The target is an ArsR family transcriptional regulator from unclassified Alphaproteobacteria.

Here is its sequence: MEIKSAAASLTALGHEGRLVVYRRLVRAGPAGLAAGVLAREVGLAPNTLSASLKVLVHAGLVTSRRDGRSVVYAAAFDHMATLIAYLVENCCLEAIALPSCIVAEGMS

And here is our starting minibinder: GGSGSDDDEQQRIIEQFAKEAKKLRKYVKKLKKKGASGKAKKAIKIIIELLIDFLEAIIEINPNPRAERILEQLKELLKAIS

Co-folded model of the target and the binder:
């Protein structure tokens, strides 16, 4: 994983509302959740959820698929596995420099 | 590799998480001996918690003894760094 891809993923997750959405999709597993179910469970308006999902999909953290008339979203488990490996590699190889590797900026 | 099935992909993800859990365990032991900063502990906790979330999701859908052992090890590691 390249540093630009890791930075984009961390930026996408560095928003409280998007992190809530992302973690709920992780808990749903590879099958994911329909957008309507997800909106109800996280307590977001449909427009706000749609905006969050677009950011997460663009970063590669979430995938979408059509299931009849519904859109189903799922966390990309392989993408997160590579992101975690990137973070651990840059911290474990530089044990003394761990705080500088792990301090994800949240932000923007 | 030549894998393309969902089971093969999940096994690769579990294998990757096992490797990262091993690295994290060794790193936590070094940090405890040296006296880790609060920032280092927070960062490692976040990584461990994400690994736990993903393994719990995998195990719930497709029970896997290897994933369950890794999950137990990560939960112990989280307690150790607290």

Every structure and binding effect we discuss is predicted by computation, and none has been measured.

## Variant 1

We begin on the binder's second helix with p.Gly38Ser/p.Ala43Leu/p.Phe54Ile. Gly38 and Ala43 make no steady contact, while Phe54 rests against target Tyr22, Val26, Phe77 and Met80.

This variant is predicted to bind about as well as the start, which remains the current lead. Ser38 stays clear, Leu43 grazes target Cys91, and Ile54 loses Tyr22. A new salt bridge between binder Glu56 and target Arg27 may help compensate.

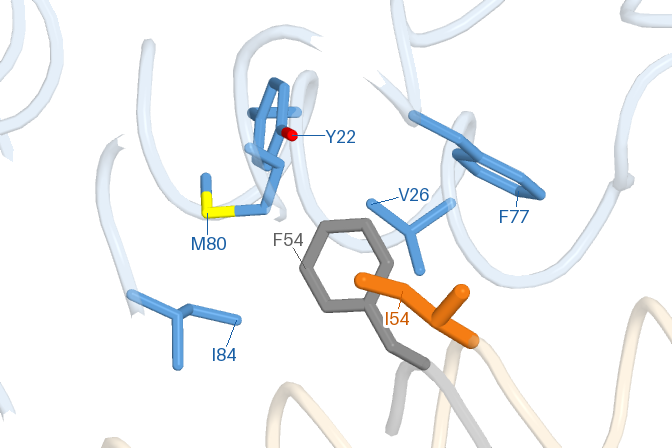
Here is p.Phe54Ile, old side chain gray and new orange, with target Tyr22, Val26, Phe77 and Met80 in blue. Dashes in these pictures mark polar contacts in a single prediction; only those that persist from model to model count as bonds in the text.

## Variant 2

Now the first helix: p.Glu9Asn/p.Tyr27Ile. Glu9 sits near the like-charged target Asp78, and Tyr27 touches target Cys92.

When these edits are modeled, the complex is about as stable as before. Asn9 removes the charge clash and Ile27 adds target Leu93, but binder Glu20 loses target Val88, so small effects may cancel.

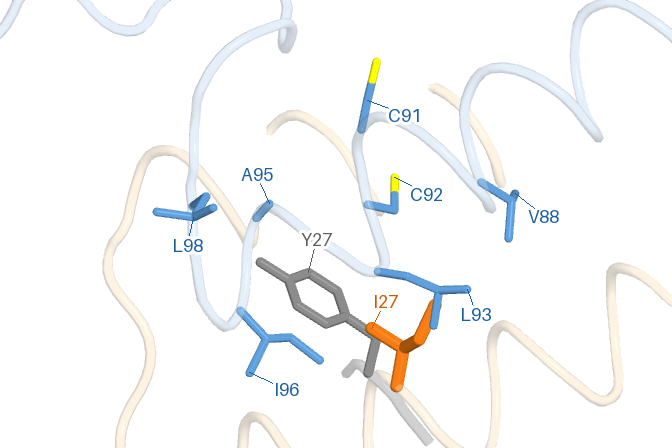
We see p.Tyr27Ile near target Cys92, Leu93 and Ile96.

## Variant 3

Next, p.Glu20Lys/p.Tyr27Arg puts positive charges on that helix. Glu20 lies against target Ile84, Ala85 and Val88, and Tyr27 against target Cys92.

The predicted verdict: destabilizing for binding. No reliable bound arrangement emerges. Long, positive side chains may suit this largely nonpolar surface poorly, though we cannot separate the edits.

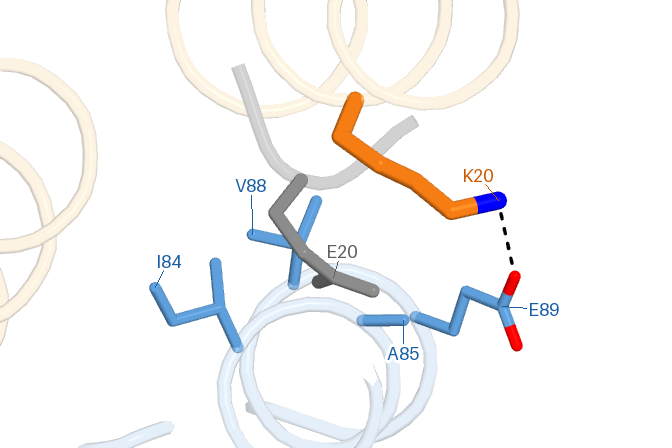
This is p.Glu20Lys beside target Ile84, Ala85 and Val88.

## Variant 4

Consider p.Ile44Val/p.Phe54Tyr/p.Ala57Gly, on the second helix. Ile44 has no steady partner, Phe54 covers the hydrophobic patch around target Phe77, and Ala57 touches that same ring.

We expect binding similar to the current lead's. Tyr54 loses target Tyr22 and Met80, while Val44 and Gly57 only brush the target. Binder Phe17 gains target Ile84, perhaps offsetting the losses.

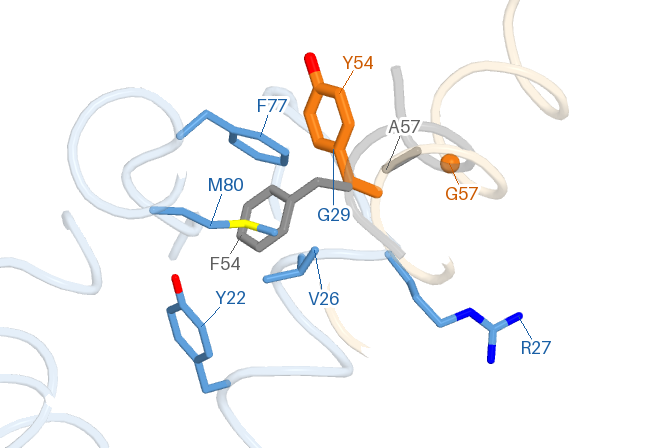
Here p.Phe54Tyr/p.Ala57Gly appears with target Val26, Arg27 and Phe77.

## Variant 5

With p.Tyr27Ile/p.Phe54Met, both helices lose a ring. Tyr27 meets target Cys92, and Phe54 meets target Tyr22, Val26, Phe77 and Met80.

In the model, the complex is stabilized, and this becomes the current lead. Ile27 adds target Ile96, and Met54 keeps every partner except Tyr22. Flexible methionine may fit the patch more comfortably, but neither edit is tested alone.

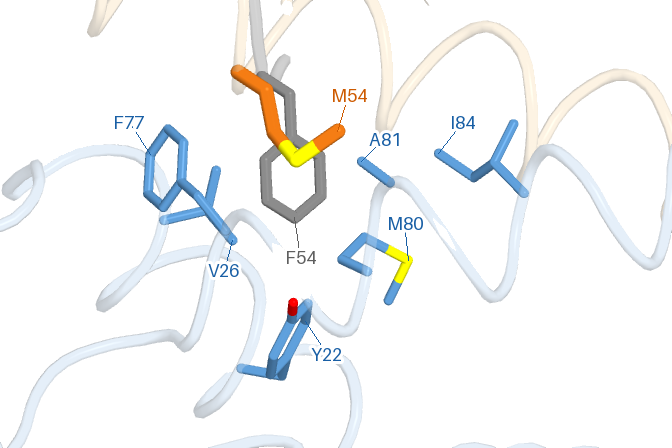
We see p.Phe54Met among target Val26, Phe77 and Met80.

## Variant 6

Now take p.Leu24Lys/p.Ala43Tyr. Leu24, on the first helix, leans on target Val88, while Ala43 has no lasting contact.

The computed verdict is strongly destabilizing, and the binder cannot be placed with confidence. Burying lysine's charge against valine is a plausible cause, although the bulky tyrosine could contribute.

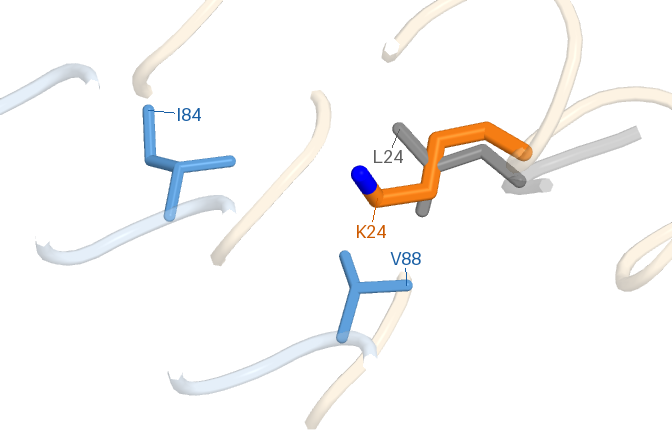
This is p.Leu24Lys beside target Ile84 and Val88.

## Variant 7

In p.Glu49Gln/p.Asp53Glu, we change two second-helix acids, each forming a salt bridge with target Arg23.

This variant is predicted to bind less avidly than the current lead. Gln49 lets go, while Glu53 bridges target Arg23 and Arg27. Reaching another arginine apparently does not replace having two acids around Arg23.

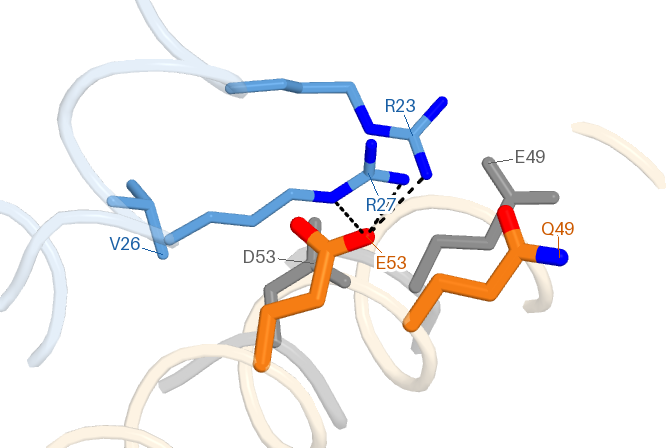
Here p.Glu49Gln/p.Asp53Glu appears with target Arg23 and Arg27.

## Variant 8

On the same helix comes p.Ile44Met/p.Leu50Glu. Ile44 lacks a steady contact, and Leu50 nestles against target Arg23 and Met80.

When this pair is modeled, the complex is greatly destabilized, with no dependable pose. An acid near arginine might sound attractive, but it probably has to shed water to sit against nonpolar Met80, which is costly.

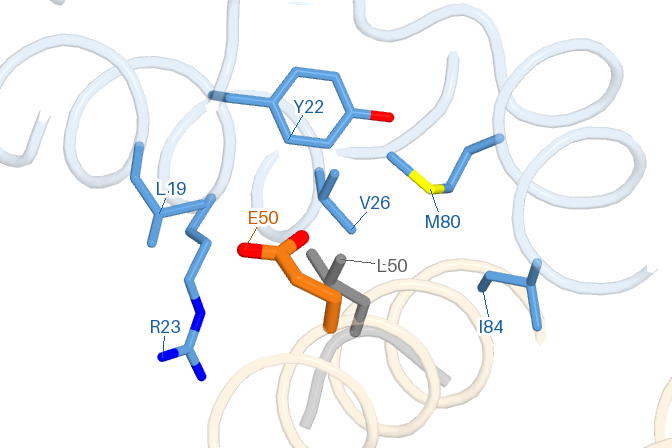
We see p.Leu50Glu, laid onto the earlier design's pose, near target Tyr22, Arg23 and Met80.

## Variant 9

Next is p.Lys23Met/p.Ile47Val. Binder Lys23 rests on target Val88, and Ile47, on the second helix, skims target Ile84, Leu87 and Val88.

The prediction: neutral for binding. Met23 keeps target Val88, and Val47 settles against target Ile84. Methionine presumably supplies much the same surface as lysine's hydrocarbon stem.

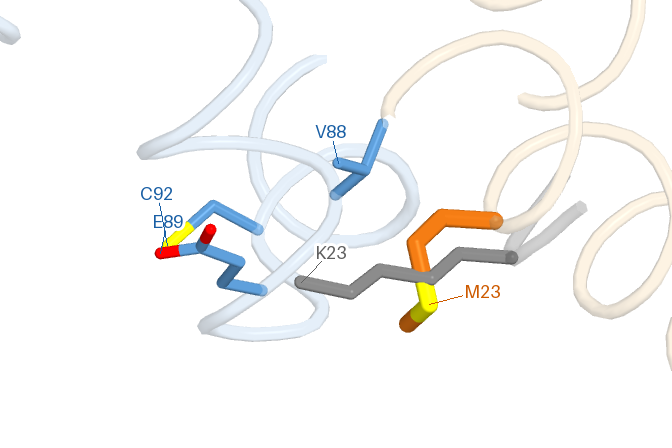
This is p.Lys23Met beside target Val88 and Glu89.

## Variant 10

Now p.Leu50Ile/p.Asp53Tyr. Leu50 contacts target Arg23 and Met80, and Asp53 pairs with that arginine's charge.

We expect weaker binding than the current lead's. The binder shifts, and Ile50 trades target Arg23 for Ile84. Tyr53 lies across target Arg23, Val26 and Arg27 and hydrogen-bonds to the Arg23 backbone. The added packing seemingly cannot repay the lost salt bridge.

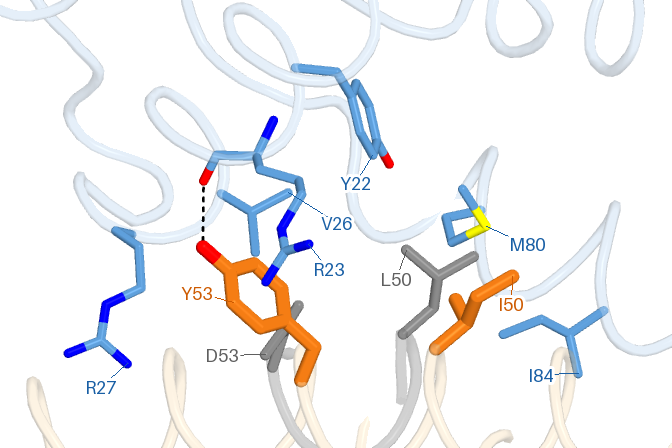
Here p.Leu50Ile/p.Asp53Tyr appears with target Arg23, Val26, Arg27 and Met80.

## Variant 11

Consider p.Glu20Gln/p.Met54Ala/p.Ala57Ile. In the current lead, Glu20 touches target Ala85, Met54 touches target Val26, Phe77 and Met80, and Ala57 shares Phe77.

The modeled complex is about equally stable. Ala54 loses target Val26, Gln20 gains target Ile84, and Ile57 moves to target Arg27. Those new contacts may make up for the smaller side chain at 54.

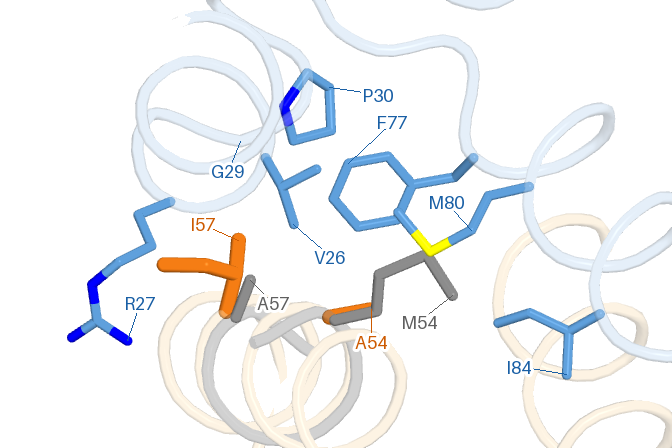
We see p.Met54Ala/p.Ala57Ile near target Val26, Arg27 and Phe77.

## Variant 12

Then comes p.Gln16Leu/p.Ile27Val/p.Leu50Glu. Gln16, on the first helix, grazes target Ala85; Ile27 meets target Cys92 and Ile96; Leu50 meets target Arg23 and Met80.

The predicted verdict is destabilizing, with no trustworthy placement. Both variants carrying Glu50 lose their pose, which suggests that position dislikes an acid, although other edits accompany it each time.

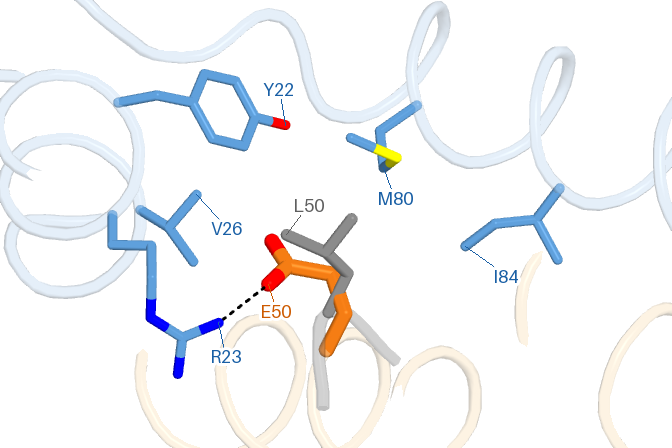
This is p.Leu50Glu among target Arg23, Met80 and Ile84.

## Variant 13

Now p.Ala43Leu/p.Leu50Met. Ala43 has no steady partner, while Leu50 sits against target Arg23 and Met80.

This variant is expected to bind more avidly, and it becomes the current lead. Leu43 reaches target Cys92, and Met50 spans target Tyr22, Met80 and Ile84. Longer nonpolar side chains plausibly fill the interface better. Leu43 also appeared in our neutral first variant, which hints at Met50 without isolating it.

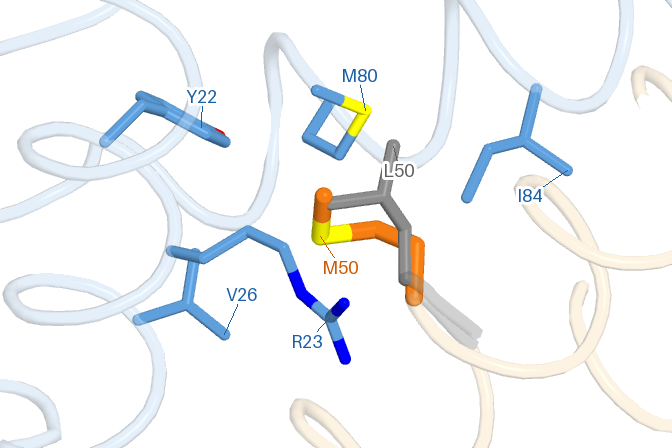
Here p.Leu50Met appears with target Tyr22, Met80 and Ile84.

## Variant 14

With p.Gln16Phe/p.Leu24Trp, the first helix gains two aromatics. Gln16 lightly touches target Ala85, and Leu24 rests on target Val88.

When these edits are modeled, the complex is severely destabilized, and its arrangement becomes uncertain. Tryptophan may be too large here. Together with the lysine variant, this suggests that position 24 prefers a modest, nonpolar side chain, though Phe16 could also matter.

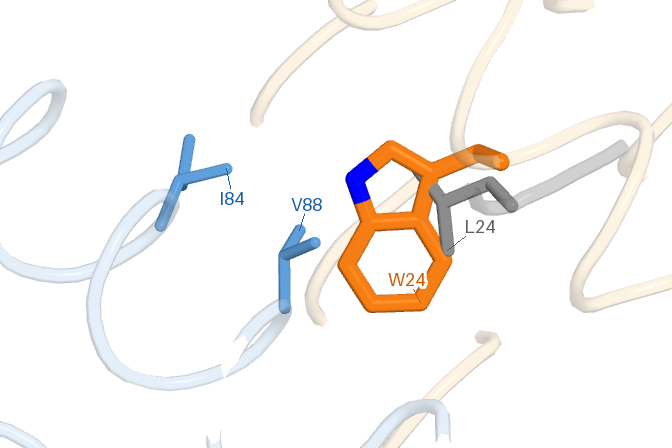
We see p.Leu24Trp beside target Ile84 and Val88.

## Variant 15

Next, p.Gly2Pro/p.Glu20Leu. Gly2 sits in a loop without steady contact, and Glu20 now touches target Ile84 and Ala85.

The computed verdict: destabilizing for binding. Pro2 stays clear, and Leu20 keeps both partners. However, binder Leu24 loses target Val88, and binder Ile47 loses target Leu87, so the new leucine may disturb neighboring packing.

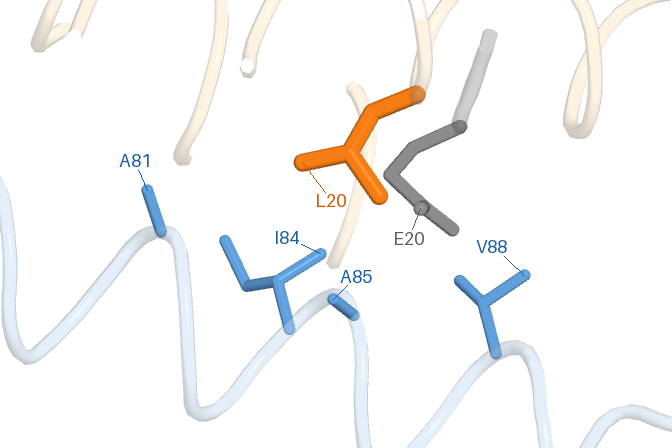
This is p.Glu20Leu near target Ile84, Ala85 and Val88.

## Variant 16

Take p.Glu20Asp/p.Ile46Leu/p.Ile58Met. Glu20 lies on target Ile84 and Ala85. On the second helix, Ile46 has no steady contact and Ile58 meets target Phe77.

This variant is predicted to bind far more avidly, and it becomes the current lead. Asp20 only brushes target Ile84, Ala85 and Val88, Leu46 grazes target Arg23, and Met58 keeps Phe77. Binder Gln16 now settles on target Ala85. The shorter acid may let the helix sit closer, but these contacts hardly explain so large a gain, and no single edit can take credit.

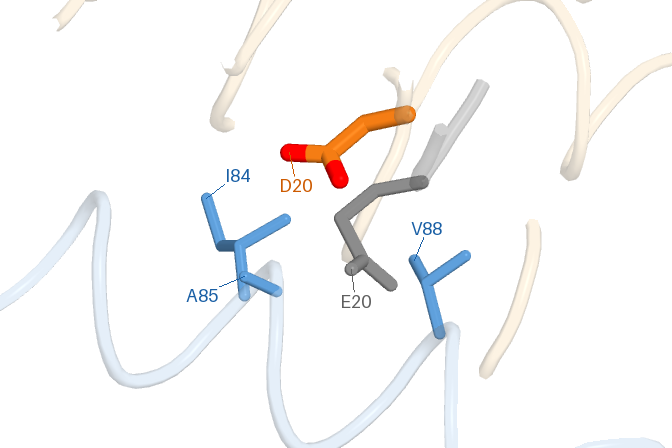
Here p.Glu20Asp appears with target Ile84, Ala85 and Val88.

## What this target wants

Our best design carries p.Glu20Asp/p.Tyr27Ile/p.Ala43Leu/p.Ile46Leu/p.Leu50Met/p.Phe54Met/p.Ile58Met. Its interface is confidently modeled, and its predicted binding is far stronger than the start's.

Here is its sequence: GGSGSDDDEQQRIIEQFAKDAKKLRKIVKKLKKKGASGKAKKLIKLIIEMLIDMLEAMIEINPNPRAERILEQLKELLKAIS

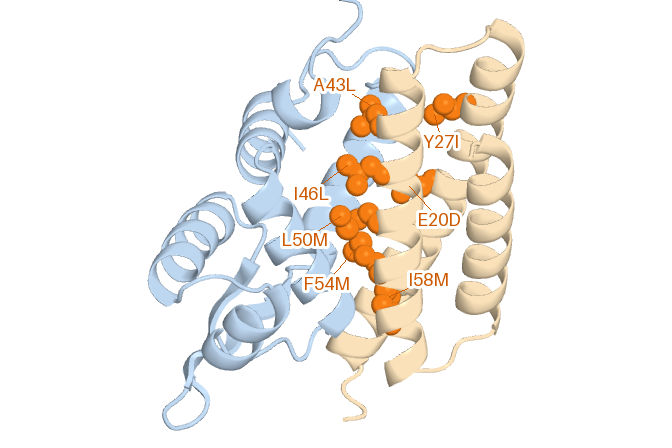
The whole final complex shows the target in pale blue and the binder in pale orange, with side chains changed from the start as orange spheres.

The predictions favor a nonpolar center on the binder's second helix. Methionines at 50, 54 and 58 together cover target Tyr22, Val26, Phe77, Met80 and Ile84, although 54 tolerates several alternatives. Beside them, acids at binder 49 and 53 pair with target Arg23, and 53 also reaches Arg27.

On the first helix, the predictions favor leucine at 24 against target Val88 and a polar residue at 20, aspartate in our best design. Binder Ile13, Phe17, Leu43, Ile47, Leu51 and Ile61 extend the nonpolar face.

The models argue against an acid at 50, charge or great bulk at 24, lysine or leucine at 20, and giving up either acid at 49 or 53. Because every variant combines edits, each of these preferences remains an inference.